The target is a thioredoxin domain-containing protein from Aspergillaceae.

Target sequence: MPVQTLQDPGEVFEAIKESPKSVVVHYWAPWMGPESPFTPIFLEADDNRGGEVTFVIVDSGFIHPQHSPDEMPLTVLYRDGEEVETAPFDPEETEELISRA

Starting minibinder sequence: QISKAARKQLYKEIVEFDLRQVLLNLKAVREENLSKSEARKKLRVMIRDAKRARKYAKKAYAGEDSPSRRRTFALIEDVEARIKALKKSLQ

Every structure and every change in binding here is a prediction, not a measurement.

## Mutant 1: Y56V

We begin with Y56V, in the binder's second helix, and the predicted effect is neutral. A large aromatic side chain gives way to a small branched one, but neither version settles convincingly on the target, so we have no contacts to compare. The starting design remains the current lead.

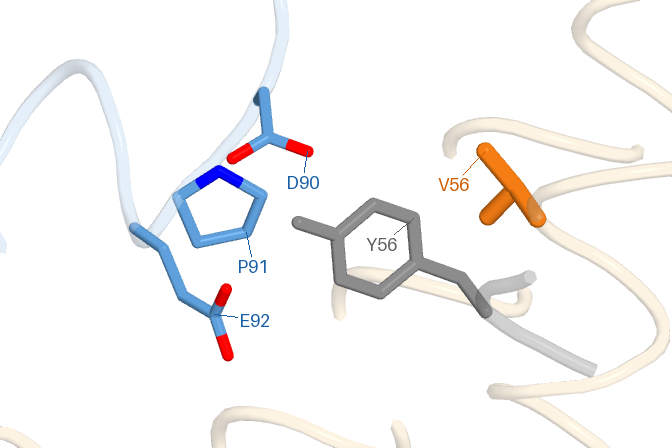
Y56V, with the old side chain in gray, the new one in orange, and the target's Asp90, Pro91 and Glu92 in blue. Each close-up shows one of several predicted models, with close polar atoms joined by dashes; the text follows the consensus of the predictions, so the two can differ.

## Mutant 2: I2F and I14Y

Next come I2F, in the binder's opening loop, and I14Y, in its first helix. Together they are expected to neither help nor hurt. This mutant does take up a definite position, with Phe2 against the target's Pro40, Ile41 and Glu44, and Tyr14 against its Pro37, Phe38 and Pro91. Aromatic rings are plausible partners for that mostly nonpolar surface, but plausible contacts alone don't make a better design, and we keep neither substitution.

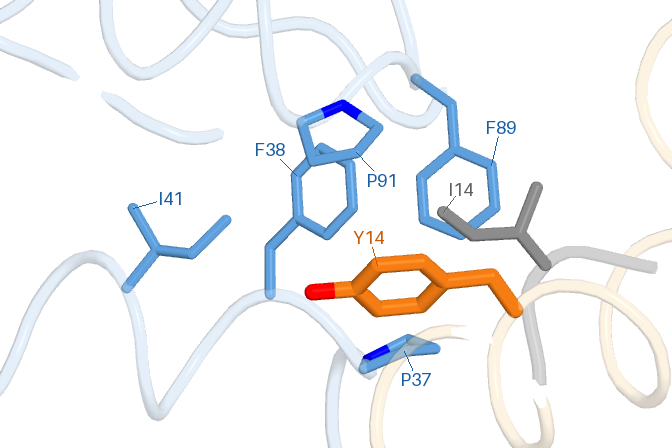
I14Y beside the target's Pro37, Phe38, Ile41, Phe89 and Pro91.

## Mutant 3: Q21M and R52F

Pairing Q21M in the first helix with R52F in the second gives a predicted loss. Both replace polar side chains with hydrophobic ones, and R52F also removes a positive charge. Without a reliable placement before or after, we can't say which is responsible. We stay with the starting design.

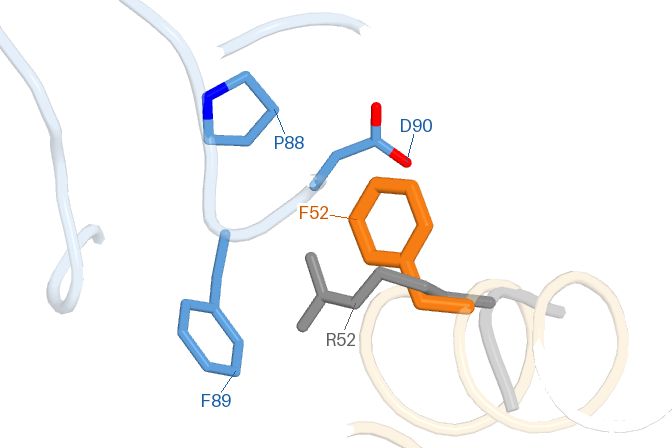
R52F with the target's Pro88, Phe89 and Asp90.

## Mutant 4: R7Q and R48H

With R7Q in the first helix and R48H in the second, the design is less likely to bind, by the model. Giving up two arginines may be costly against an acidic target, though there are no dependable contacts to support that reading. Both substitutions are dropped.

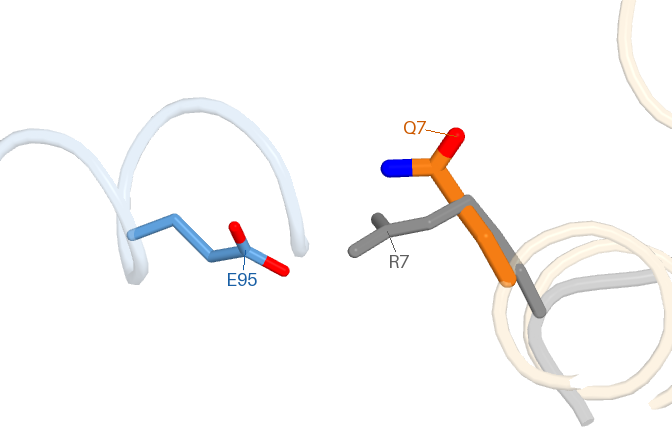
R7Q and the target's Glu95.

## Mutant 5: Y56R

Back at binder position 56, Y56R is predicted to be harmless, with no benefit either. The binder's placement is still uncertain. Tyrosine, valine and arginine differ greatly yet fare alike, which suggests that this position isn't what limits the starting design. Tyr56 stays.

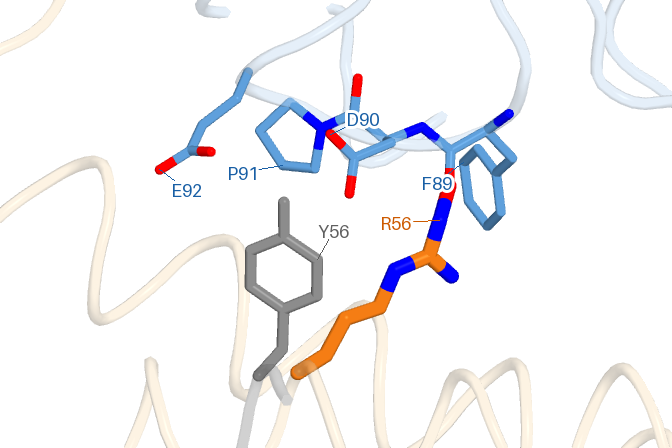
Y56R near the target's Phe89, Asp90, Pro91 and Glu92.

## Mutant 6: Q21W and K59N

Now take Q21W and K59N, a combination that is expected to hurt. The first helix acquires a bulky ring and the second loses a positive charge. Neither modelled complex is trustworthy enough to explain the result, and the current lead is unchanged.

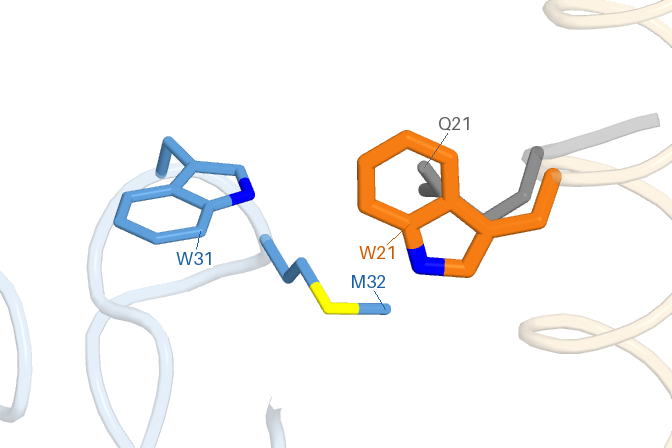
Q21W alongside the target's Trp31 and Met32.

## Mutant 7: K41R

K41R, in the second helix, brings a predicted gain. The binder now has a well-defined position, in which Arg41 rests against the target's Asp70 and forms a salt bridge with it. Lysine carries the same charge, so the difference may lie in arginine's longer reach and its flat guanidinium group, which pairs well with a carboxylate. This mutant becomes the current lead.

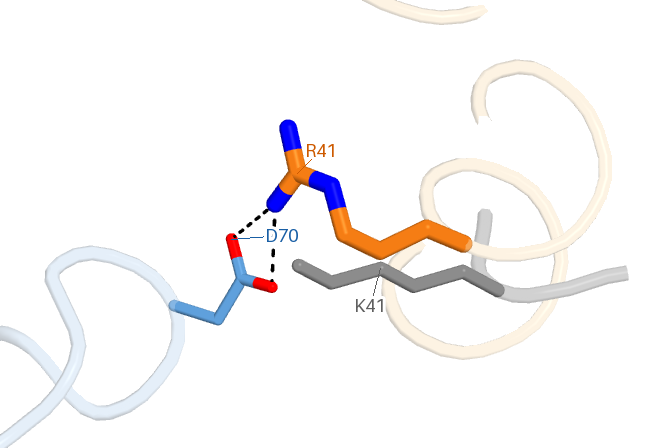
K41R and the target's Asp70.

## Mutant 8: R7K

The opposite exchange in the first helix, R7K, is predicted to be very harmful. In the current lead, Arg7 forms a salt bridge with Glu95 on a target helix. With lysine there, the binder can no longer be placed reliably. Positive charge alone seems insufficient, perhaps because the bridge depends on arginine's length and geometry. We keep Arg7.

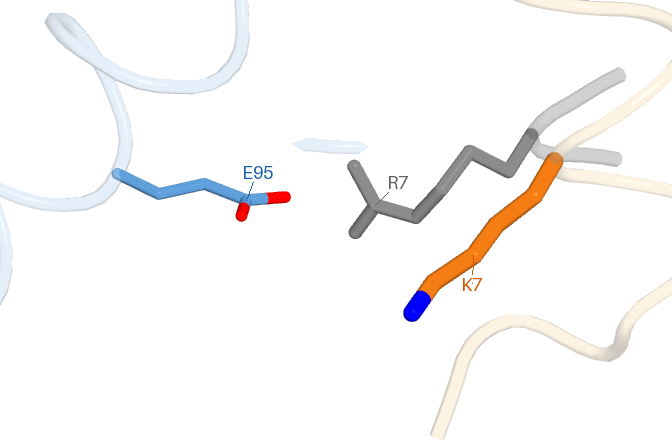
R7K and the target's Glu95.

## Mutant 9: I14L and R20W

For I14L and R20W, both in the first helix, the predicted effect is strongly negative. Beforehand, Ile14 nestles against the target's Phe38, Phe89 and Pro91, while Arg20 donates a hydrogen bond to the target backbone at Met32. Afterward, no clear binding arrangement remains. Leucine's different branching could spoil the fit, or tryptophan could be a poor stand-in for arginine, but the pair doesn't separate these explanations. Neither goes forward.

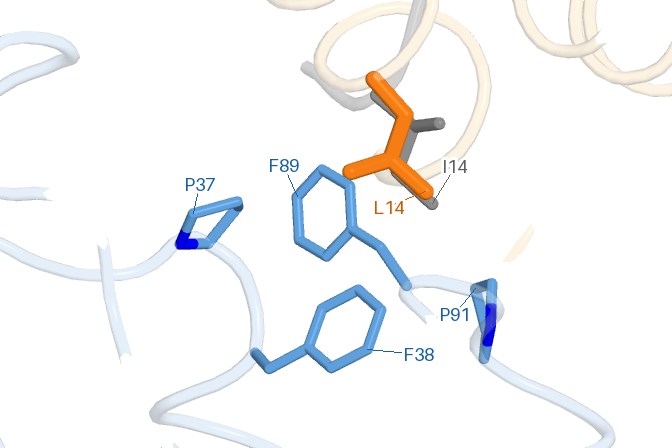
I14L among the target's Pro37, Phe38, Phe89 and Pro91.

## Mutant 10: I2L and Q21M

Combining I2L in the opening loop with Q21M in the first helix makes the design much more likely to bind, by the model. Where Ile2 touches the target's Pro40, Ile41 and Glu44, Leu2 keeps only Pro40. Met21 just grazes the target's Trp31 and Met32, whereas Gln21 has no lasting partner. The binder's Tyr56 also loses its packing against the target's Asp90.

These contacts don't account for so large a gain, and we can't credit either substitution alone. Both join K41R in the current lead.

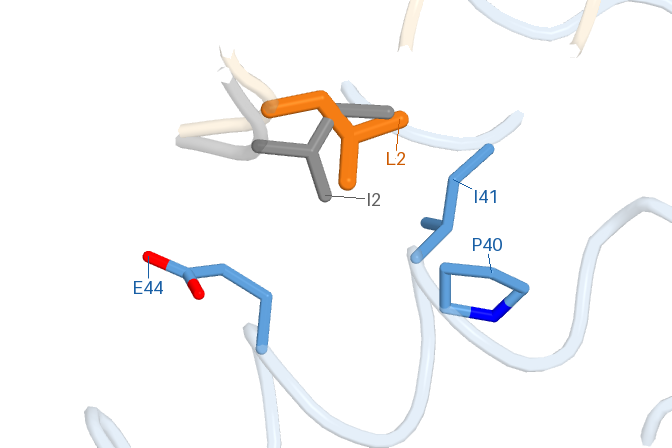
I2L beside the target's Pro40, Ile41 and Glu44.

## Mutant 11: I14D

I14D produces a large predicted loss. Aspartate still reaches the target's Phe89 and Pro91, but gives up isoleucine's contact with Phe38. Elsewhere, the binder's Glu13 leaves the target's Pro37, and its Tyr56 returns to Asp90. The likely problem is a charge pressed into a hydrophobic patch, where it must shed water and finds no partner in return. The current lead stands.

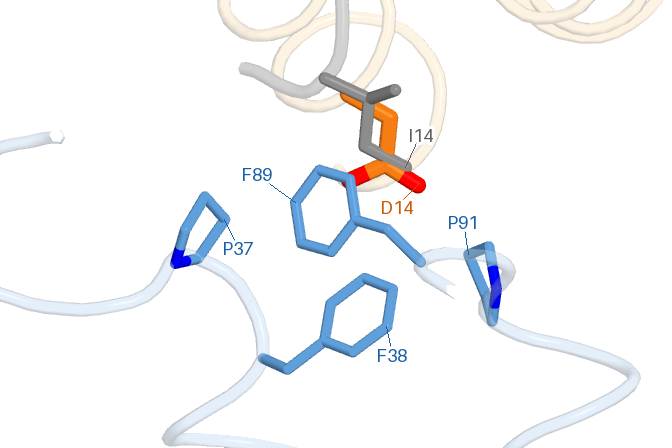
I14D among the target's Pro37, Phe38, Phe89 and Pro91.

## Mutant 12: L10D and E13D

Two substitutions in the first helix, L10D and E13D, are expected to hurt badly. In the current lead, Leu10 sits among the target's Pro37, Phe38, Ile41 and Pro91, and Glu13 leans on that same Pro37. The mutant has no convincing position on the target. A carboxylate in leucine's nonpolar site is the natural suspect, although shortening Glu13 may contribute. We set both aside.

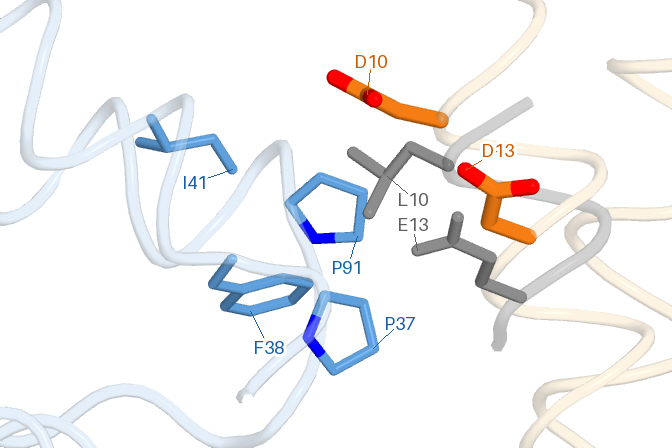
L10D and E13D with the target's Pro37, Phe38, Ile41 and Pro91.

## Mutant 13: L10I and R48K

Here we have L10I with R48K, and the predicted effect is negative. Ile10 touches the target's Pro40 and Ile41, losing leucine's contacts with Pro37, Phe38 and Pro91, while the binder's Leu2 picks up Ile41 and Glu44. On the second helix, Lys48 lacks arginine's hydrogen bond to the backbone of the target's Asp70, and the binder's Arg41 and Val45 let go of that residue too.

Isoleucine branches closer to the backbone than leucine and may fit this site less well, but the two substitutions are confounded. Neither is kept.

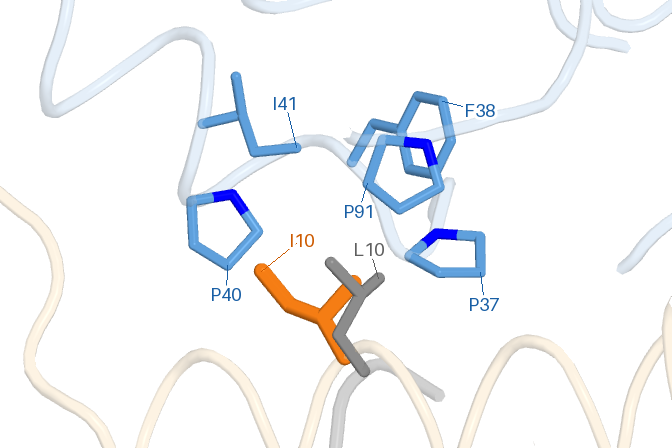
L10I with the target's Pro37, Phe38, Pro40, Ile41 and Pro91.

## Mutant 14: R20M

On its own, R20M is predicted to be harmful. Methionine only brushes the target's Met32, and its side chain cannot donate the hydrogen bond that arginine makes to the backbone there. That missing bond probably explains the loss. The binder gains a salt bridge from Lys55 to the target's Glu92, and its Tyr56 meets Asp90, but these apparently don't compensate. Arg20 stays.

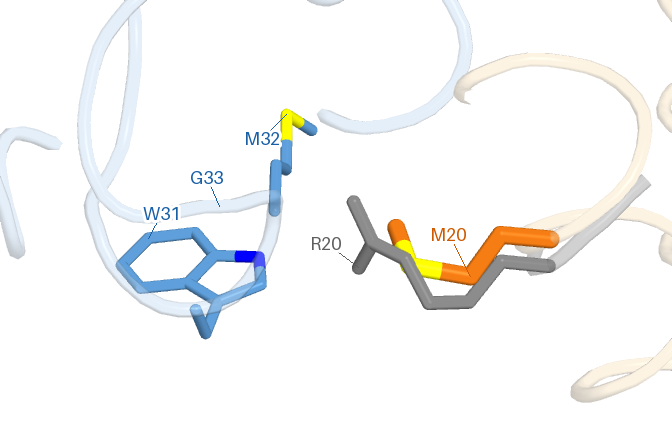
R20M near the target's Trp31, Met32 and Gly33.

## Mutant 15: L10F

L10F leaves the design far less likely to bind, by the model. Phenylalanine retains the target's Phe38, Ile41 and Pro91 but loses Pro37. The disturbance spreads, as the binder's Leu2, Glu13 and Phe17 part from the target's Pro40, Pro37 and Pro73, respectively. Meanwhile, the binder's Ile14, Lys55 and Tyr56 gain contacts with the target's Pro37, Glu92 and Asp90.

The ring seems too bulky, shifting the whole helix, so being hydrophobic is apparently not enough here. We keep Leu10.

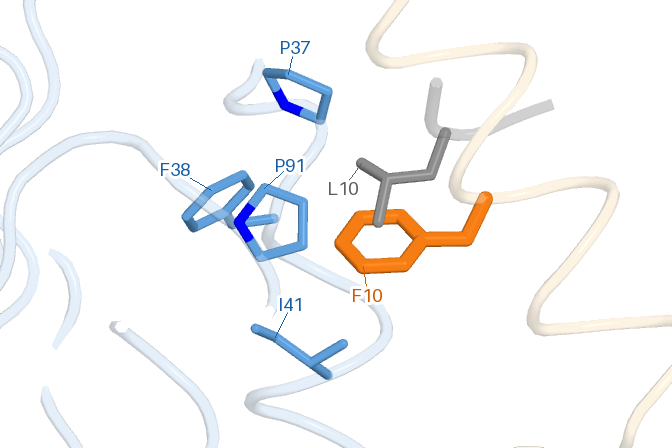
L10F among the target's Pro37, Phe38, Ile41 and Pro91.

## Mutant 16: I14V

I14V trims one carbon from the side chain, and it is expected to help. Valine stays against the target's Phe89 and Pro91 but no longer reaches Phe38. Along the binder's second helix, Arg52 and Tyr56 now lie against the target's Asp90, and Lys55 forms a salt bridge with its Glu92.

A smaller side chain that is still nonpolar may let the helices seat more comfortably. However, the Lys55 and Tyr56 contacts also appear in losing mutants, so they can't be the whole explanation. I14V enters the current lead.

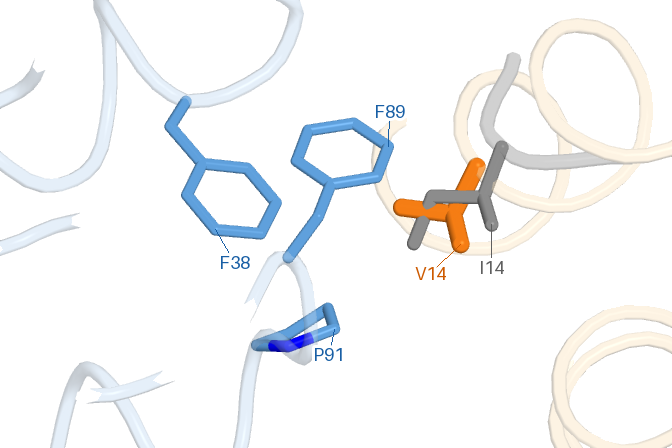
I14V beside the target's Phe38, Phe89 and Pro91.

## Mutant 17: V15A and L24Q

V15A and L24Q, both in the first helix, give neither a predicted gain nor a loss. Neither position makes sustained contact with the target before or after, which probably explains why reducing their hydrophobicity matters so little. The current lead stays as it is.

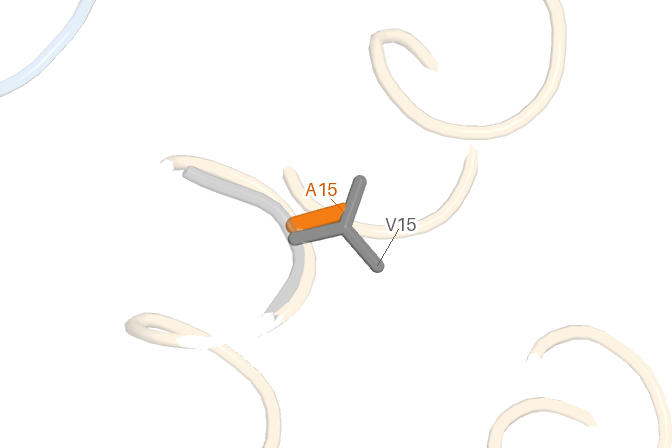
V15A, with no target residue near enough to be drawn.

## Mutant 18: R41E and R48N

In the second helix, R41E and R48N are together predicted to be harmless. Yet Arg41's salt bridge to the target's Asp70 disappears, along with Arg48's hydrogen bond to that residue's backbone and the packing from the binder's Val45.

Recall that Arg41 comes in with a predicted gain. One reading is that the Asp70 contact helps a poorly anchored binder and becomes dispensable once the rest of the interface improves. With no advantage, this pair is not carried forward.

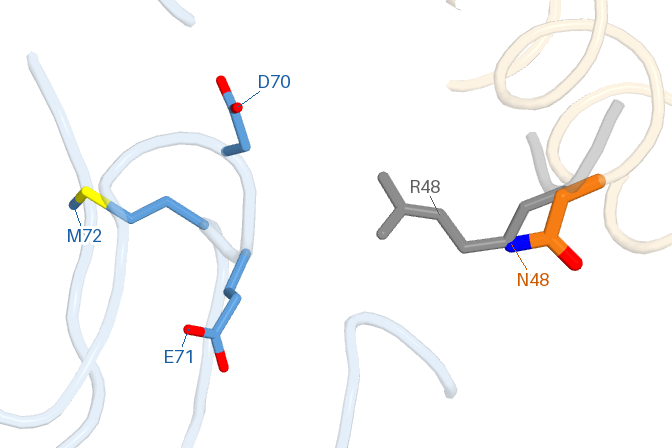
R48N near the target's Asp70, Glu71 and Met72.

## What the predictions favor

The best design overall is mutant 16, carrying I2L, I14V, Q21M and K41R. Its interface is predicted with confidence, and by the model it is far more likely to bind than the starting design.

Final sequence: QLSKAARKQLYKEVVEFDLRMVLLNLKAVREENLSKSEARRKLRVMIRDAKRARKYAKKAYAGEDSPSRRRTFALIEDVEARIKALKKSLQ

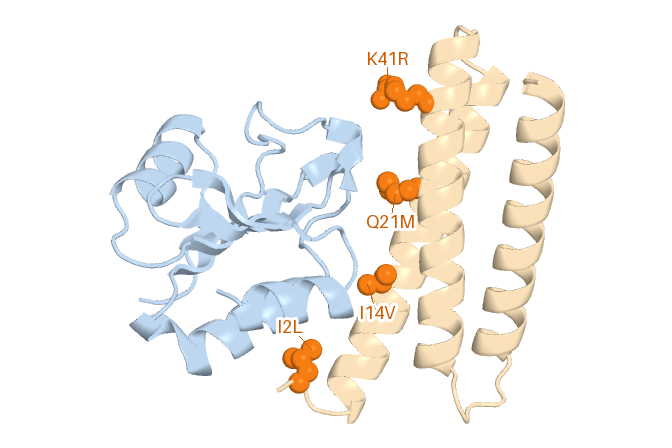
The whole final complex, with the target in pale blue, the binder in pale orange and the side chains that differ from the start as orange spheres.

So what does this target want? Above all, the predictions favor nonpolar side chains of a particular size against its Pro37, Phe38, Ile41, Phe89 and Pro91. That means leucine at binder position 10 and valine, ahead of isoleucine, at 14. The binder's Phe17 extends this face toward the target's Trp28, Met32, Pro73 and Phe89, and its Tyr11 meets Pro91, though neither is varied here. Leu2 and Met21 in the binder are favored as a pair.

Around that core, the predictions favor arginine at binder position 7, for the salt bridge to the target's Glu95, and at 20, for the hydrogen bond to its Met32 backbone. The binder's Arg52, Lys55, Tyr56 and Lys59 offer positive charges and hydrogen bonds to the target's acidic stretch around Asp90 and Glu92, although their individual worth in this design is untested. The contacts from binder positions 41 and 48 to the target's Asp70 appear optional once the rest is in place.

What the predictions warn against is a negative charge in the hydrophobic core, an aromatic ring at binder position 10, losing the hydrogen bond donor at 20, and assuming that lysine can stand in for arginine at 7.